The starting design is an 88-residue minibinder that lays a short strand along a strand of its target, the gliding motility lipoprotein GldH from Crocinitomicaceae, while two helices contact neighbouring surfaces.

Target: MKRKAKYFLLGCISMALIGCDNQLIYEENQKFDDNIWVYEDPKTFEFDIVDSLLPVKLFINLRNTTDYPYSNIYLFLHSSYPNGYNDIDTLEFFLADPKGTWLGDNSGTVVENRAMISKGVFPTTGTYKFTLEQAMRNDSLPELLDIGMRVELMVEE

Starting binder: SLKEFVYELMEEQGFSLWFRGDDKEAERVFFKFVREMKKTREENKGSGLTLEELFKKALENFDEEDLEILLEILEDRRERRRRRRRRR

The two are predicted to dock like this:
Amino acid sequence: MKRKAKYFLLGCISMALIGCDNQLIYEENQKFDDNIWVYEDPKTFEFDIVDSLLPVKLFINLRNTTDYPYSNIYLFLHSSYPNGYNDIDTLEFFLADPKGTWLGDNSGTVVENRAMISKGVFPTTGTYKFTLEQAMRNDSLPELLDIGMRVELMVEE
Amino acid sequence: SLKEFVYELMEEQGFSLWFRGDDKEAERVFFKFVREMKKTREENKGSGLTLEELFKKALENFDEEDLEILLEILEDRRERRRRRRRRR
């Protein structure tokens, strides 16, 4: 057996393992100017679904500084489906516990949060648009770096 | 009927199914729904069925217990839905 045949076999194995582990369908994060999220600046996330009836988990990513003044954030999530269906959902995400301890991954002055907001299925193929709008009582939210959406494949256990 | 009520709520929600939390029964019924929809789509390939028609056919394979769980998922989502509200 030649050494070139061994390396070819190892390469094939590696490619198979990588292909089996891909759960990520979509992820995008969008920055806030000067770490301020104003109510007039909704963030839109657009992605294509090429295989309908795929079970998925939906997440929101959020990064705040340790100076963020609240323990939570309210969001409106606007959903636009390729079939013309539209929806608005109200979400509340806790960023700190009642003692003020950050729940996310704190690395110095930045806290990284990921919250699963829903599990489900996209009914049709096509382009989906999700728009996030801050729903706090203040027109401007300070100390927020970025917000994002993440879609992962949901595997039945 | 319960099946008709489940169908009406699904239509109102864009023929989608979304749930939150770690309820094992909700998850079981969710995956049953996905399997039945995929099975119905495959069995009727070439028939040109709409999403509406596929859903109606898929619900034929749900018993009353599973339909009640589907209803709970759909009603919970409906209660969480809100019209967009300006805060100005």

All structures and outcomes here come from comparing computed models, not from measurements. Mutations are always in the binder, and the partners they touch are target residues.

## Variant 1

Q: Phe31 rests on target Pro55, Met154 and Glu156, and Arg87 lies against like-charged Arg137. What do p.Phe31Leu and p.Arg87Glu do?

A: The variant ranks worse than the start. Leu31 keeps the same partners, Glu87 has no stable contact, and binder Arg20 loses its bonds to the target. Leucine may fill the patch less well, but neither mutation is isolated.

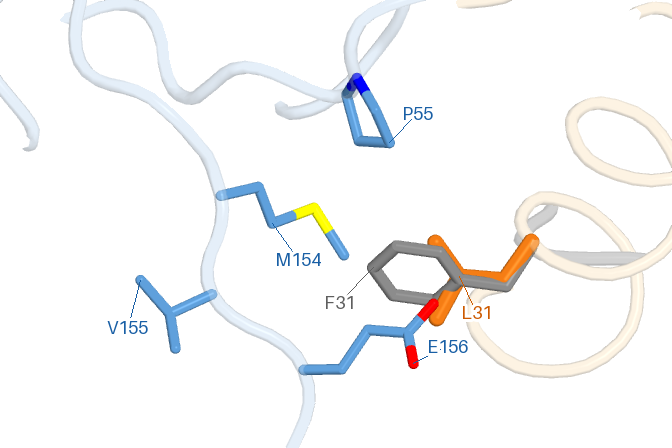
Close-up of p.Phe31Leu (old side chain gray, new orange) with target Pro55, Met154 and Glu156 (blue). In every panel, a dashed line is a polar contact in that particular model; a bond that most other predictions lack is treated as absent in the text.

## Variant 2

Q: Phe19 bonds through its backbone to target Ser118 and Lys119, while Phe30 covers Pro55, Gly120 and Val121. How do p.Phe19Tyr and p.Phe30Ile fare?

A: They are predicted to be tolerated, and the start remains the incumbent. Tyr19 retains the backbone bonds, while Ile30 only grazes the target. A new salt bridge from binder Glu27 to target Lys119 may compensate.

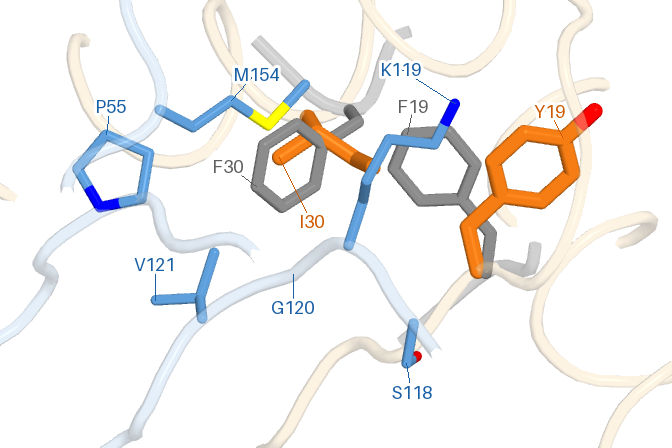
Mutations p.Phe30Ile and p.Phe19Tyr near target Pro55, Ser118, Lys119 and Val121.

## Variant 3

Q: Leu17 pairs backbones with target Val121, Arg81 salt-bridges Asp87, and Arg87 meets Arg137. What follows from p.Leu17Asp, p.Arg81His and p.Arg87His?

A: A large predicted loss. The binder cannot be placed reliably, so contacts offer no explanation. Aspartate's poor fit in strands and histidine's usual lack of charge could both contribute.

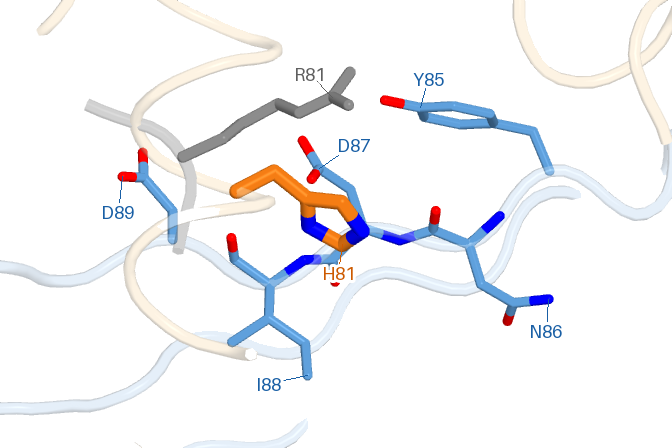
Mutation p.Arg81His, overlaid on the earlier pose, near target Tyr85, Asp87 and Asp89.

## Variant 4

Q: Met37 touches target Leu53, and Arg81 pairs with Asp87. What about p.Met37Thr and p.Arg81Lys?

A: The ranking is about level, so the incumbent stays. Thr37 still reaches Leu53, and Lys81 keeps the salt bridge while hydrogen-bonding to Tyr85. Retaining positive charge probably helps.

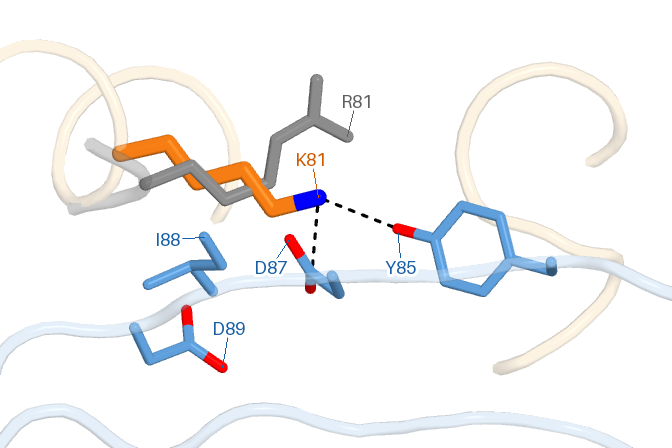
Mutation p.Arg81Lys beside target Tyr85 and Asp87.

## Variant 5

Q: Lys38 leans on target Leu53, and Arg84 on Ile88. How do p.Lys38Arg and p.Arg84Ser compare?

A: This variant is expected to be a stronger binder and becomes the incumbent. Arg38 salt-bridges Asp51 and hydrogen-bonds to the backbone of Ser52 and Leu53. Ser84 bonds to Thr90. Arginine's several donors seem to suit that target loop, while small serine can sit close to the strand. Either or both could be responsible.

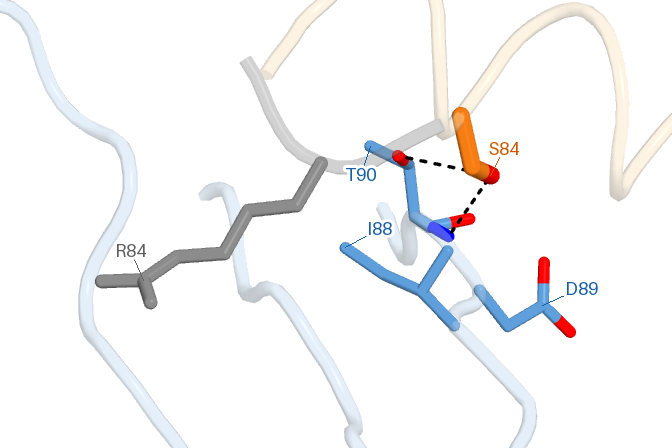
Mutation p.Arg84Ser, with the old binder overlaid on the new pose, near target Ile88, Asp89 and Thr90.

## Variant 6

Q: Leu17 pairs with target Val121, Arg20 bonds to Asp89 and Ile117 in the starting model, and Lys24 has no stable partner. What do p.Leu17Met, p.Arg20Lys and p.Lys24Glu bring?

A: The variant comes out far behind in the prediction. Met17 and Lys20 only brush the target, and binder Asp22 loses its salt bridge to Lys119. Lysine may lack the reach needed at position 20, though all three mutations remain suspects.

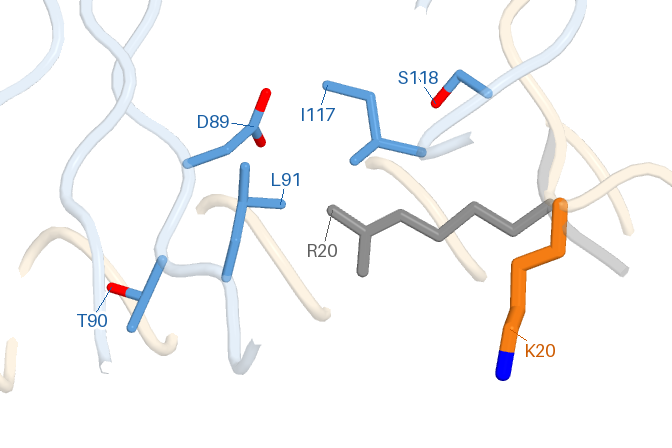
Mutation p.Arg20Lys near target Asp89, Thr90 and Ile117.

## Variant 7

Q: Phe30 covers target Pro55, Gly120 and Val121, while Arg81 engages Tyr85, Asn86 and Asp87. Where do p.Phe30Tyr and p.Arg81Leu land?

A: They rank worse. Tyr30 bonds to the Gly120 backbone, but binder Leu17 loses its strand pairing. Leu81 sits against Asp87 and Asp89 without a salt bridge, probably a poor match for that acidic surface.

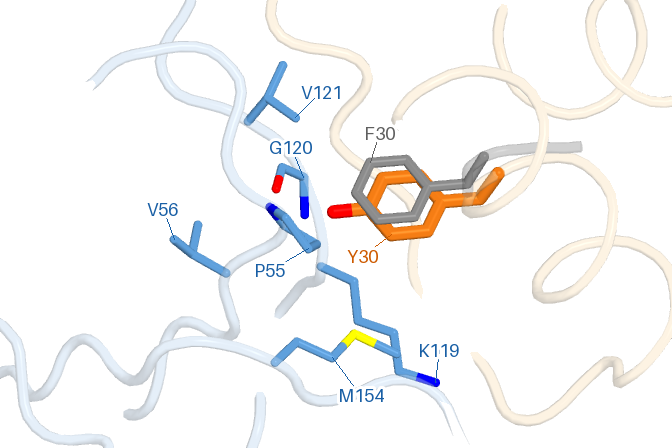
Mutation p.Phe30Tyr beside target Pro55, Gly120 and Val121.

## Variant 8

Q: Phe30 occupies that same patch, Arg35 salt-bridges target Glu156, and Arg87 now skims Phe76 and Thr90. What comes of p.Phe30Leu, p.Arg35Lys and p.Arg87Ser?

A: A predicted gain, and all three are carried forward. Leu30 keeps the old partners and adds Lys119 and Met154, Ser87 settles against Phe76, and Lys35 gives up the salt bridge. Better packing plausibly outweighs that loss, though no single mutation can be credited.

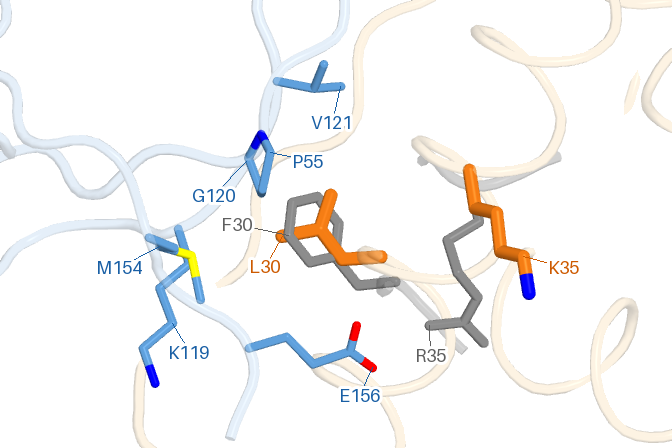
Mutations p.Phe30Leu and p.Arg35Lys near target Pro55, Lys119, Met154 and Glu156.

## Variant 9

Q: The Gly14 backbone bonds to target Asn83, Asp22 salt-bridges Lys119, and Phe31 contacts Pro55 and Met154 through Glu156. What do p.Gly14Ser, p.Asp22Pro and p.Phe31Tyr do?

A: They are predicted to be severely damaging. The binder shifts, all three positions lose stable contact, and binder Leu17 unpairs from target Val121. Altered loop geometry may displace the strand.

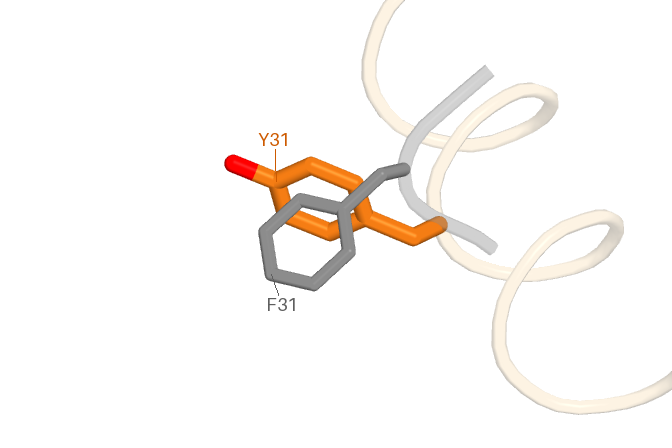
Mutation p.Phe31Tyr, with the old binder overlaid on the new pose and no target residue close enough to draw.

## Variant 10

Q: Gln13 grazes target Tyr85, and Leu51 rests on Pro123. How do p.Gln13Tyr and p.Leu51Pro fare?

A: A weaker binder is expected. Tyr13 lies against Tyr85, but Pro51 loses Pro123. Proline lacks a backbone hydrogen-bond donor and may distort the binder's third helix.

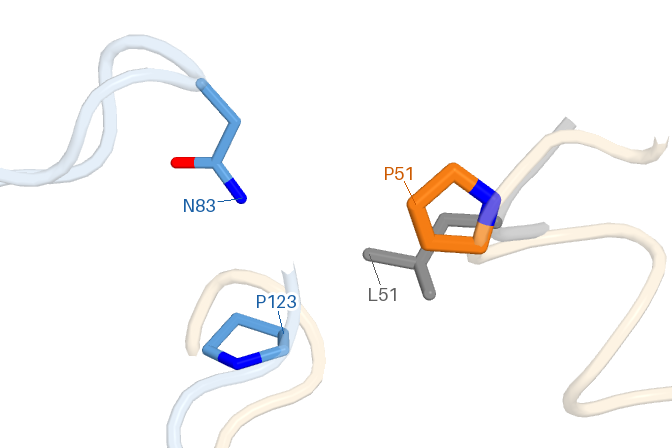
Mutation p.Leu51Pro near target Asn83 and Pro123.

## Variant 11

Q: Phe33 touches target Val121, and Met37 touches Leu53. What is the effect of p.Phe33Leu and p.Met37Leu?

A: The prediction is essentially unchanged, and neither is kept. Leu33 loses Val121, while Leu37 and now binder Phe55 contact Leu53. The ring at position 33 appears dispensable in this combination.

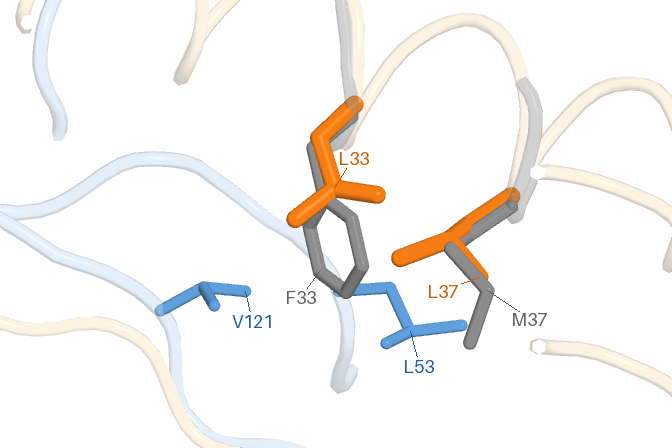
Mutations p.Met37Leu and p.Phe33Leu with target Leu53 and Val121.

## Variant 12

Q: Trp18 nestles among target Val56, Leu58 and Lys119 through Phe122, hydrogen-bonding to Tyr81. Arg20 bonds to Asp89 and Thr90, and Phe33 touches Val121. What about p.Trp18Leu, p.Arg20Asn and p.Phe33Leu?

A: The variant ranks worse. Leu18 and Asn20 make only glancing contacts, and Leu33 no stable one. Since Leu33 is tolerated in variant 11, the shorter side chains at 18 and 20 are likelier causes.

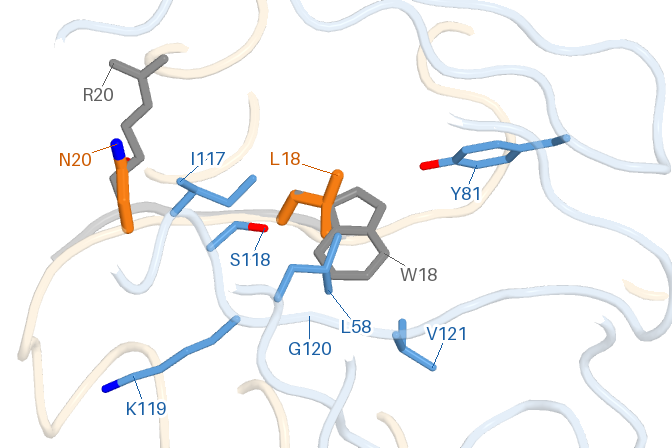
Mutations p.Trp18Leu and p.Arg20Asn near target Leu58, Tyr81 and Ile117.

## Variant 13

Q: Gly14 bonds to target Asn83, Gly21 skims Met116 and Lys119, and Glu27 salt-bridges Lys119 and touches Met154. What follows from p.Gly14Trp, p.Gly21Phe and p.Glu27Trp?

A: The predicted loss is large. Phe21 and Trp27 both press on Lys119, but the pose moves and binder Ser16 loses Tyr81 and Pro123. The original arrangement probably cannot accommodate so much bulk.

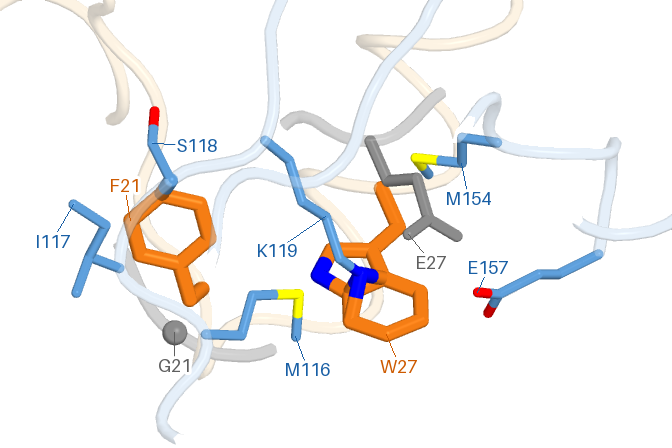
Mutations p.Glu27Trp and p.Gly21Phe near target Met116, Lys119 and Met154.

## Variant 14

Q: Leu17 pairs with target Val121, Phe31 contacts Pro55 and Met154 through Glu156, and Leu51 meets Pro123. How do p.Leu17Ala, p.Phe31Met and p.Leu51Tyr compare?

A: They come out behind in the prediction. Ala17 and Tyr51 keep their partners, but Met31 loses Val155, and binder Leu30 loses Pro55 and Lys119. Phe31 may help seat its neighbour.

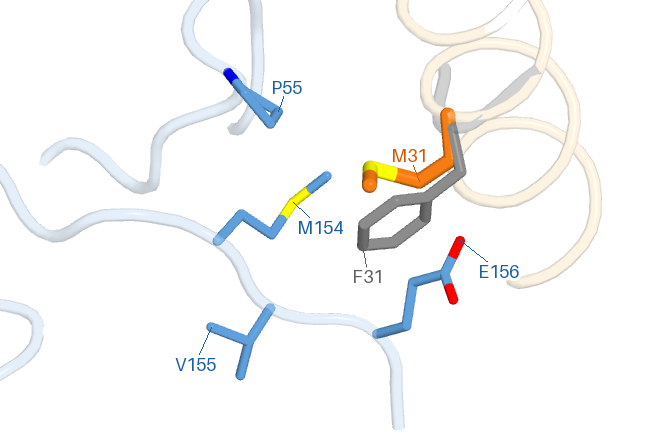
Mutation p.Phe31Met beside target Pro55, Met154, Val155 and Glu156.

## Variant 15

Q: Arg20 bonds to target Asp89 and the Thr90 backbone, while Phe33 rests on Val121. What do p.Arg20Met and p.Phe33Trp bring?

A: They are predicted to be damaging. Both new side chains scarcely reach the target, and Asp89 loses its salt bridges to binder positions 20 and 80. That missing charge pairing is a likely cause.

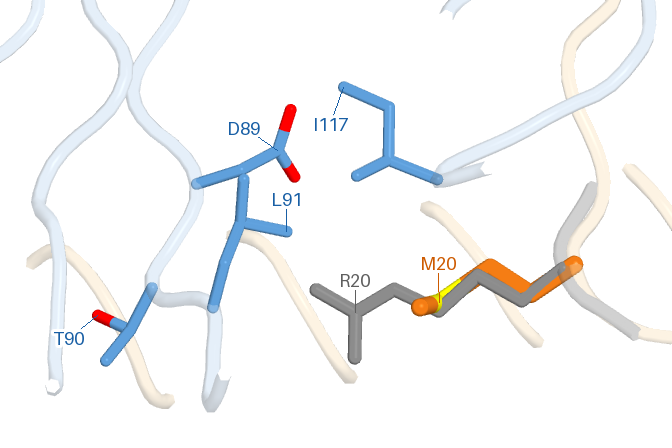
Mutation p.Arg20Met near target Asp89, Thr90, Leu91 and Ile117.

## What the target wants

The best design is variant 8, which ranks far better than the start and carries p.Phe30Leu, p.Arg35Lys, p.Lys38Arg, p.Arg84Ser and p.Arg87Ser.

Final binder: SLKEFVYELMEEQGFSLWFRGDDKEAERVLFKFVKEMRKTREENKGSGLTLEELFKKALENFDEEDLEILLEILEDRRERRRRSRRSR

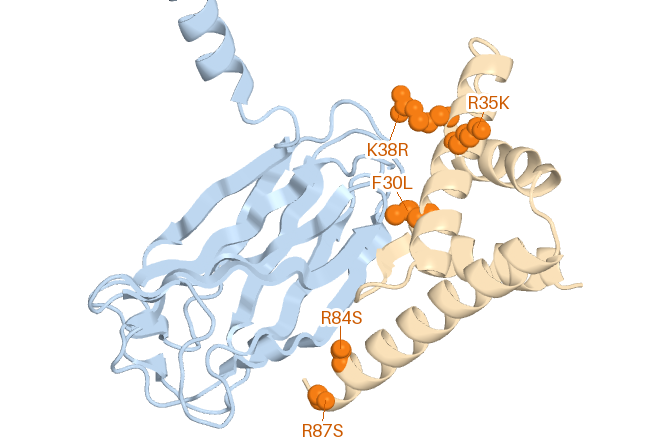
The final complex, with the target pale blue, the binder pale orange and side chains that differ from the start as orange spheres.

The predictions favor a binder strand whose Leu17 and Phe19 backbones pair with target Val121 and Lys119, with bulky Trp18 covering the hydrophobic surface alongside. Nonpolar Leu30 and Phe31 suit the target patch around Pro55 and Met154.

Around this core, they favor positive side chains facing target acids: Arg20 at Asp89, Arg38 at Asp51, and arginine or lysine at position 81 by Asp87. Small serines at binder positions 84 and 87 fit beside target Thr90 and Phe76.

They disfavor replacing binder Arg20 or Phe31, shrinking Trp18, removing the charge at 81, crowding the loop glycines, and placing proline at 22 or 51. Because every variant combines mutations, these preferences remain inferences.